The target is a cell wall hydrolase from Alphaproteobacteria.

Target sequence, possibly a single domain: MKFKTKLQLAAIGLLFMAHLGAWLYWKHNVEWAARVAWGEARGEPDDGMHAVLNVMMNRKRDPRFPDSLSGVARQPYQFSANNRNDPNKPKLDAVSDKDPQFRRAQWLATFAQMGLLWDITDGATFYHSKGIERPEFLADAEVSAIIGSHVFYVDDQN

Starting minibinder: MDDDFDIEEFEKTLTEEQKDEFELFVFKKVGKEDPESSLSYNVSPKALKKISDEFIEEQKKKQ

This is the structural model for those sequences.
């Protein structure tokens, strides 16, 4: 085999490994974003999981937060459904493609990863359930949307 | 310096019992009543650092 042909095959192999790595990273982001959105809002009206994914997308663009959907979704204490003792955590870990709401979460998370999921929260980076009083760290934050049972906030100081 | 705070590294310094206590401590600091509730909340990284510092102070008082 000619020396130039060996270099070409090595380059093709490196490109294949790079694309495989990018594909696995892409799937990892979609998977985690879908699980956490499902865990947070699977019982909400149709827009609930959409809005949670918008918060993840808005955080991804914000330097205060991780720069990937999987990093944002997995950030400890940022989405309570993923907390180790939260009642949702066992369900979040166990859910599969047999659940129609999880399949919907996967579709929404795919659009979010592609940058195509339009923002219905007007730029929100935080939210809480209506049953919880506004946290002190959001005292100066602006309510930007109320969707389902969640109140969404724009805040750039915390 | 707040950019250097790593919640995952902080939690590694805790015993398993302290990790459970810390989760409840965060839950209470965000203003919440029932640990069996599935109610959602988020905590900003800046607020989480402050809560972590407060937790360590509370743990010292138990000694």
């Amino acid at each position: 085999m000619k020396f130039k042909t060996k270099l070409q095959l090595a380059a093709i192999g490196l490109l294949f490994m790079a694309h495989l790595g990018a594909w696995l990273y892409w799937k990892h982001n979609v998977e985690w974003a879908a699980r956490v959105a499902w865990g947070e809002a699977r019982g909400e009206p149709d827009d609930g999981m959409h809005a949670v994914l918008n918060v993840m997308m808005n955080r991804k663009r914000d330097p205060r937060f991780p720069d990937s959907l999987s990093g944002v979704a997995r950030q400890p204490y940022q989405f309570s459904a993923n907390n180790r003792n939260d009642p949702n955590k066992p369900k979040l870990d166990a859910v599969s493609d047999k659940d129609p709401q999880f399949r919907r979460a996967q579709w929404l998370a795919t659009f979010a990863q592609m940058g195509l999921l339009w923002d219905i929260t007007d730029g929100a980076t935080f939210y809480h359930s209506k049953g919880i009083e506004r946290p002190e760290f959001l005292a100066d934050a602006e309510v930007s949307a109320i969707i389902g049972s969640h109140v969404f906030y724009v805040d750039d100081q915390n | 310096m707040d950019d250097d705070f790593d919640i995952e590294e902080f939690e590694k310094t805790l015993t398993e019992e302290q990790k459970d206590e810390f989760e409840l401590f965060v839950f209470k600091k965000v203003g919440k009543e029932d640990p069996e509730s599935s109610l959602s909340y988020n905590v900003s990284p800046k607020a989480l650092k402050k809560i972590s510092d407060e937790f360590i102070e509370e743990q010292k008082k138990k000694q």

All structures and effects on binding described here are predicted by computation, not measured.

Binder L39, in a loop, rests against target S129, G131 and I132. What does L39V do?

Predicted binding holds steady, so the starting design remains the template, the best design so far. Of those target residues, valine reaches only I132, suggesting that leucine's extra reach matters little.

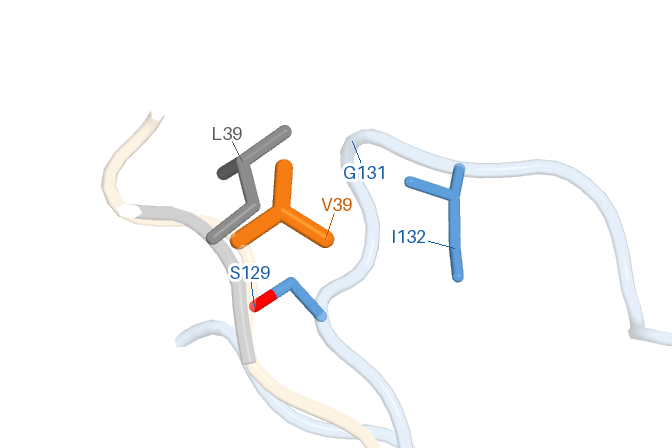
L39V beside target S129, G131 and I132, with the old side chain gray, the new one orange and target residues blue. The close-ups each come from a single predicted structure, whose polar contacts are dashed; the discussion ignores those that don't recur across predictions.

What if L39K puts a charge against the same target residues?

This mutant is expected to bind about as well as the template, which stays. Lysine keeps leucine's contacts, probably through the hydrocarbon part of its side chain.

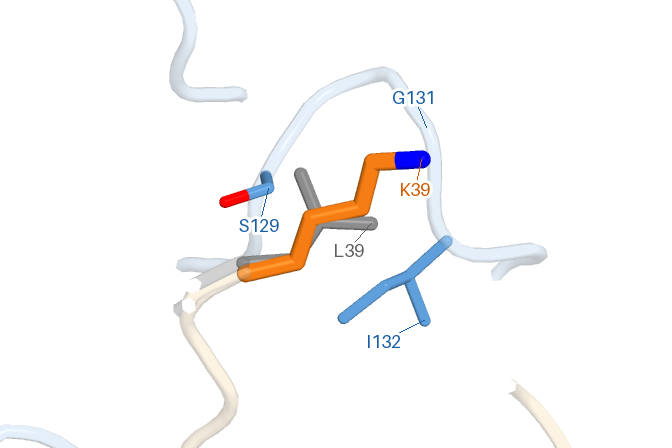
L39K with target S129, G131 and I132.

Binder loop residue G31 only grazes target I132. How does G31D fare?

It is predicted to make no real difference and is not kept. Aspartate lies against I132, but binder Y41 loses contacts with target S80 and N83, perhaps offsetting the gain.

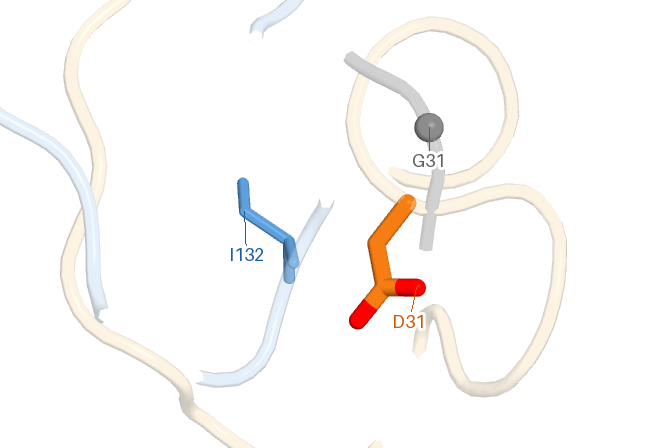
G31D next to target I132.

In the binder's first helix, E11 touches target Y77 and hydrogen-bonds to it. What follows from E11R?

The substitution is predicted to diminish binding and is dropped. No reliable arrangement of the complex emerges. Possibly the longer, positive arginine cannot reproduce glutamate's bond to the tyrosine.

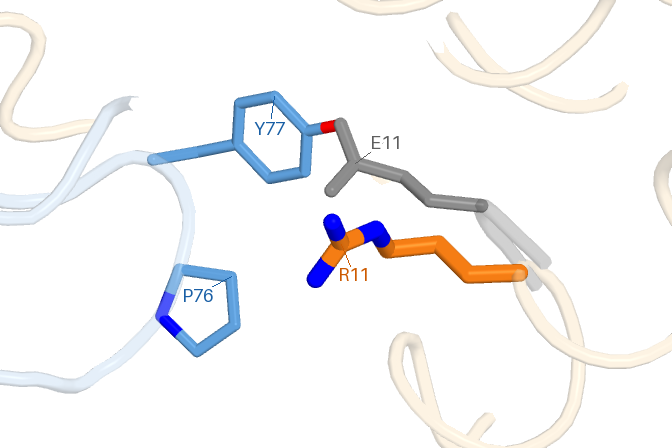
E11R near target P76 and Y77.

Binder loop residue N42 nestles among target R59, Q78, F126 and Y127, hydrogen-bonding to R59 and the backbones of Q78 and Y127. Does N42S matter?

Computed binding is about the same, and N42 stays. Serine retains only a contact with Q78, so the contacts do not explain why it is tolerated.

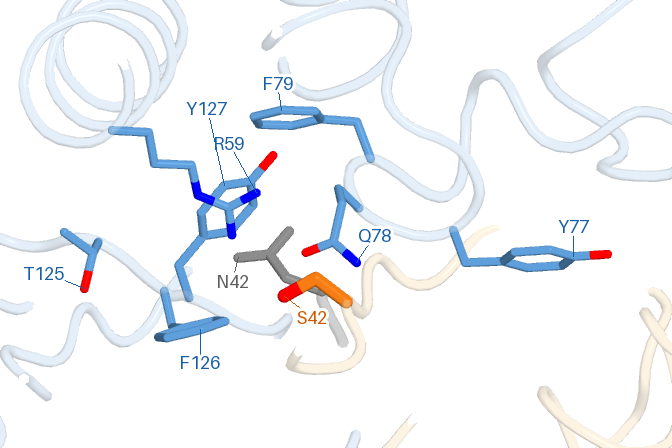
N42S among target R59, Q78, F126 and Y127.

P45, in the binder's third helix, leans on target F65. What is the effect of P45M?

The mutant is expected to be a stronger binder and becomes the template. Methionine meets target Q75 and Q78 instead. Its flexible chain may fit this surface better, or removing proline may relax the backbone.

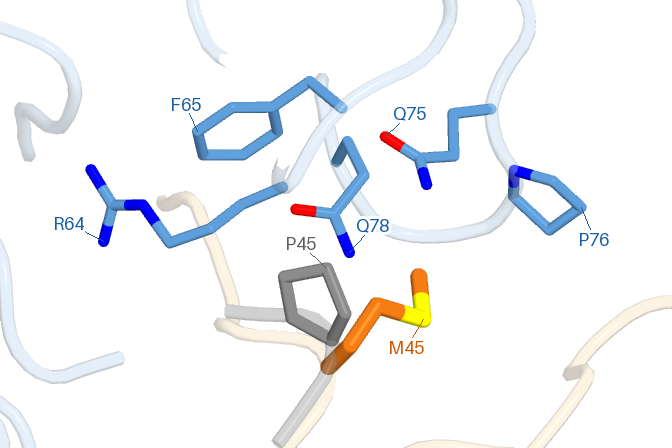
P45M with target F65, Q75 and Q78.

V26, in the binder's second helix, contacts target Y77, while binder N42 bonds to target R59, Q78 and Y127. What happens with V26K+N42M?

Predicted binding falls sharply, and the template stands. The complex cannot be modelled with confidence. Lysine may disturb nonpolar packing, and methionine lacks asparagine's bonding amide, but their effects cannot be separated.

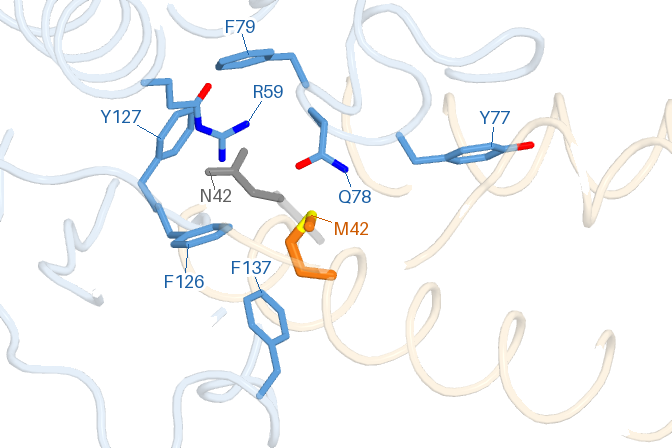
N42M laid onto the template's pose, near target R59, Q78, F126 and Y127.

Binder E23, in the second helix, touches target Y77 and N83 to N85, with hydrogen bonds along R84 to D86. Binder A47, in the third, touches target F137. How does E23I+A47M compare?

It is expected to be a weaker binder and is set aside. The binder adopts a different pose, with I23 on target W107 and T110 and M47 without a lasting partner. Either substitution might have unsettled the original fit.

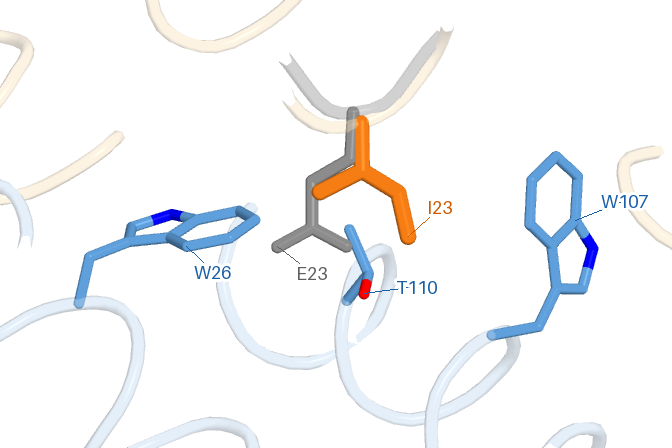
E23I near target W26, W107 and T110, with the old binder laid onto the new pose.

Binder E23 bonds to the target's R84 to D86 loop, and binder N42 to target R59, Q78 and Y127. What comes of E23V+N42W?

The pair is predicted to diminish binding greatly and is discarded. No dependable pose is found. Tryptophan may be too bulky for asparagine's site, though this mutant alone cannot establish that.

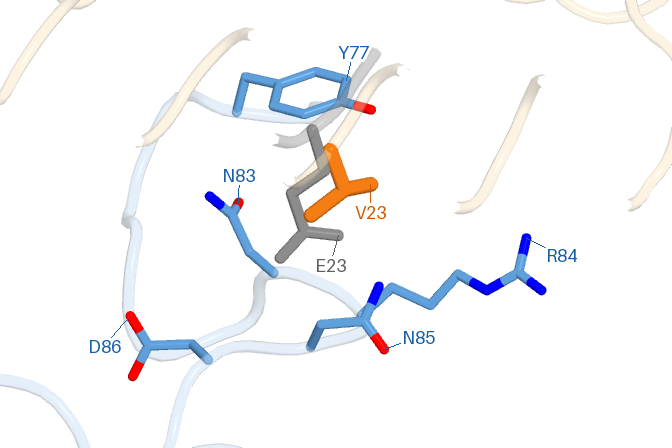
E23V laid onto the template's pose, beside target Y77 and N83 to D86.

What about E23V alone, replacing the glutamate that lies along target Y77 and N83 to D86?

Weaker binding is expected, so the template is unchanged. Valine touches target Y77 and R84 but gives up glutamate's hydrogen bonds, a plausible cost. The milder decline suggests that N42W added harm in the previous mutant.

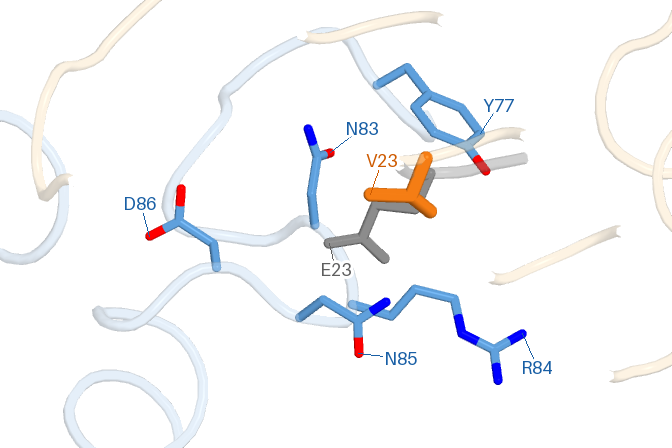
E23V with target Y77 and N83 to D86.

Binder F27 has no persistent target contact and sits a helical turn from E23, which bonds to the target's R84 to D86 loop. What does E23V+F27D give?

This combination is predicted to boost binding greatly and becomes the template, retaining M45. V23 again touches target Y77 and R84, while binder V30 and Y41 gain contacts with target P135 and H128, respectively. Since E23V alone is unfavorable, F27D makes the difference, at least alongside valine. Its contacts do not explain why, as D27 lies near the like charge of target D86.

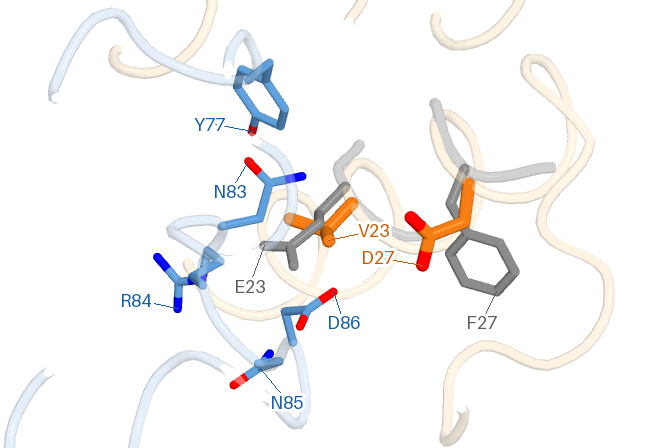
E23V+F27D beside target Y77, R84 and D86.

In the binder's loop, S37 brushes target P87, and V43 sits against target Y77 and F137 while its backbone bonds to Q78. How does S37I+V43H do?

The mutant is expected to be a much weaker binder and is not adopted. I37 finds no stable partner, and H43 keeps Q78 and F137 but loses Y77. That loss may matter, although S37I could also contribute.

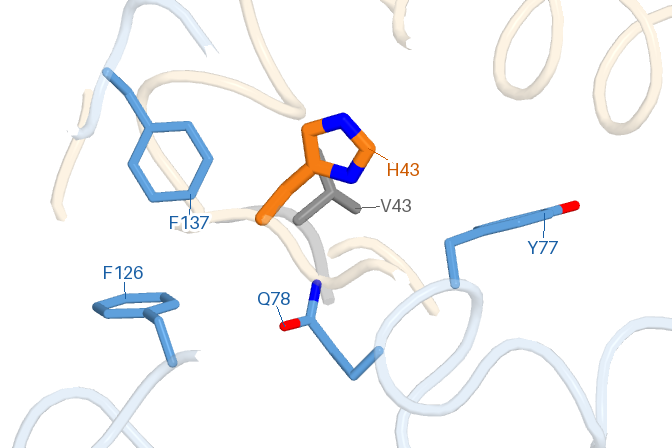
V43H among target Y77, Q78 and F137.

Binder V23 contacts target Y77 and R84, and binder V26 also meets Y77. What results from V23L+V26A?

Binding is predicted to weaken, so both valines stay. Leucine adds a contact with target N83, whereas alanine no longer reaches Y77. Thinner packing around the tyrosine is a possible cause, though neither substitution is tested alone.

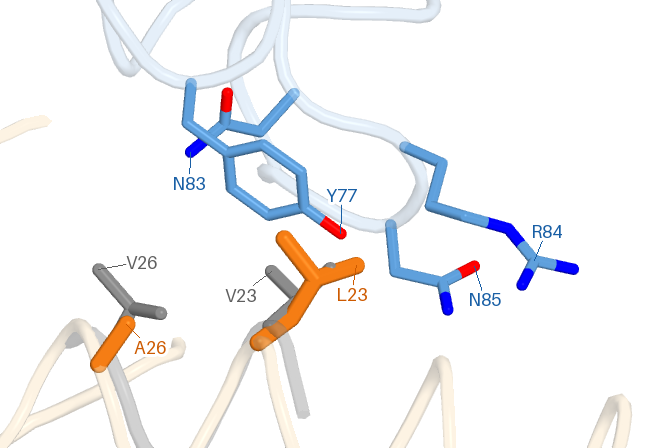
V23L+V26A with target Y77, N83 and R84.

Binder V43 spans target Y77 and F137, and neighboring S44 touches target F126, F137 and N158, hydrogen-bonding to the last. What does V43Y+S44E change?

A large loss of binding is predicted, and the template remains. Y43 lacks the Y77 contact. E44 forms a salt bridge with target R64 but loses N158 and approaches the negative target D155. Bulk at 43, repulsion at 44 or both may outweigh the new bridge.

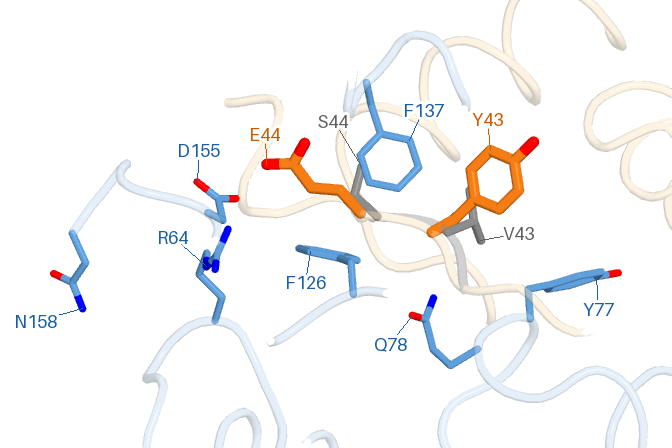
V43Y+S44E near target R64, Y77, F137, D155 and N158.

E8, in the binder's first helix, lies against target P76. What does the charge reversal E8K do?

Expected binding is essentially unchanged, and E8 is retained. Lysine still touches P76, suggesting that this contact is indifferent to charge. Binder V26 slips off target Y77 without evident cost, so that contact is not always essential.

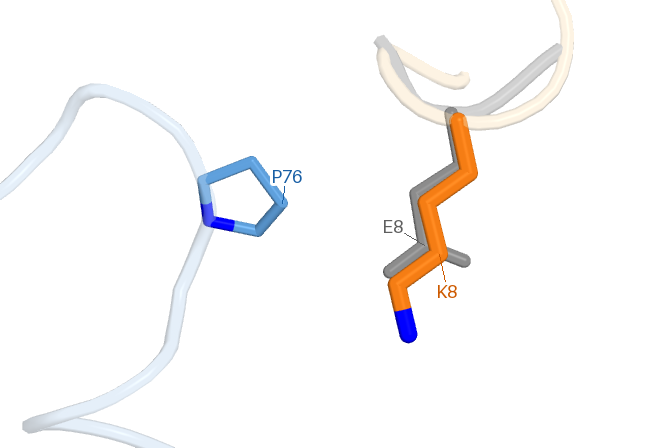
E8K beside target P76.

In the binder's loop, P35 skims target P87, and L39 covers target S129, G131 and I132. Where does P35A+L39E land?

It comes out level with the template in predicted binding and is not carried forward. Both new residues preserve the old contacts, consistent with position 39 accepting either charge.

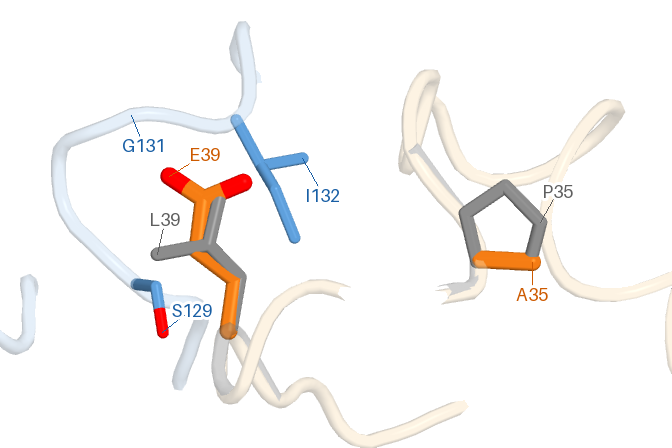
P35A+L39E with target S129, G131 and I132.

With binder L39 on that same patch and S44 against target F126, F137 and N158, what is the outcome of L39Y+S44M?

This mutant is expected to be a far weaker binder and is rejected. Its placement on the target is uncertain. The earlier tolerance at 39 points toward crowding by methionine at 44, but a tyrosine at 39 could also be responsible.

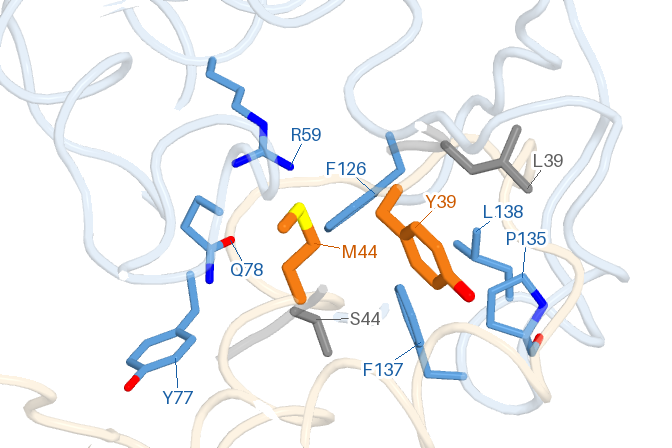
L39Y+S44M laid onto the template's pose, near target F126, P135 and F137.

The best design overall carries E23V+F27D+P45M and is expected to bind far more strongly than the starting design, with a confidently modelled interface.

Its sequence is: MDDDFDIEEFEKTLTEEQKDEFVLFVDKKVGKEDPESSLSYNVSMKALKKISDEFIEEQKKKQ

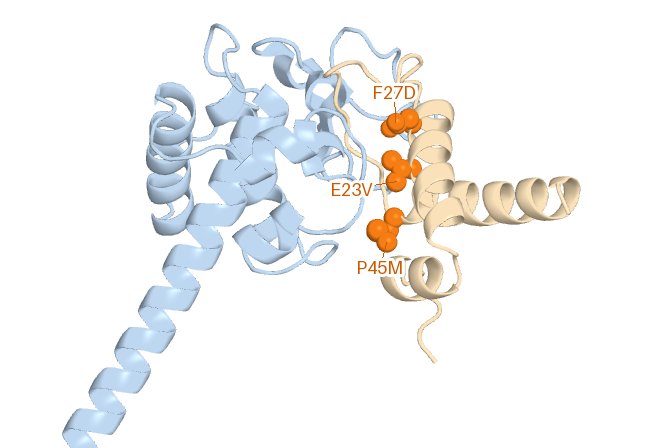
The final complex, with the target pale blue, the binder pale orange and the side chains changed by E23V+F27D+P45M as orange spheres.

The predictions favor a binder that surrounds target Y77 with nonpolar side chains, here I7, F22, V23, V26, V43 and L48, and offers it a hydrogen bond from E11. Acidic binder residues E16 and D20 pair with target R84, while the backbone of binder residues 40 to 43 bonds to target S129, S80, Y127 and Q78. Valine at 23 is favored together with aspartate at 27, but not alone. Methionine is preferred to proline at 45, although it has no steady target contact in the final model.

Binder positions 8 and 39 tolerate either charge, whereas the predictions favor compact side chains from 42 to 44: asparagine or serine, then valine, then serine. They argue against arginine at 11 and, on the evidence of paired substitutions only, against bulky residues at 42 to 44 or replacing valine at 26 with lysine or alanine.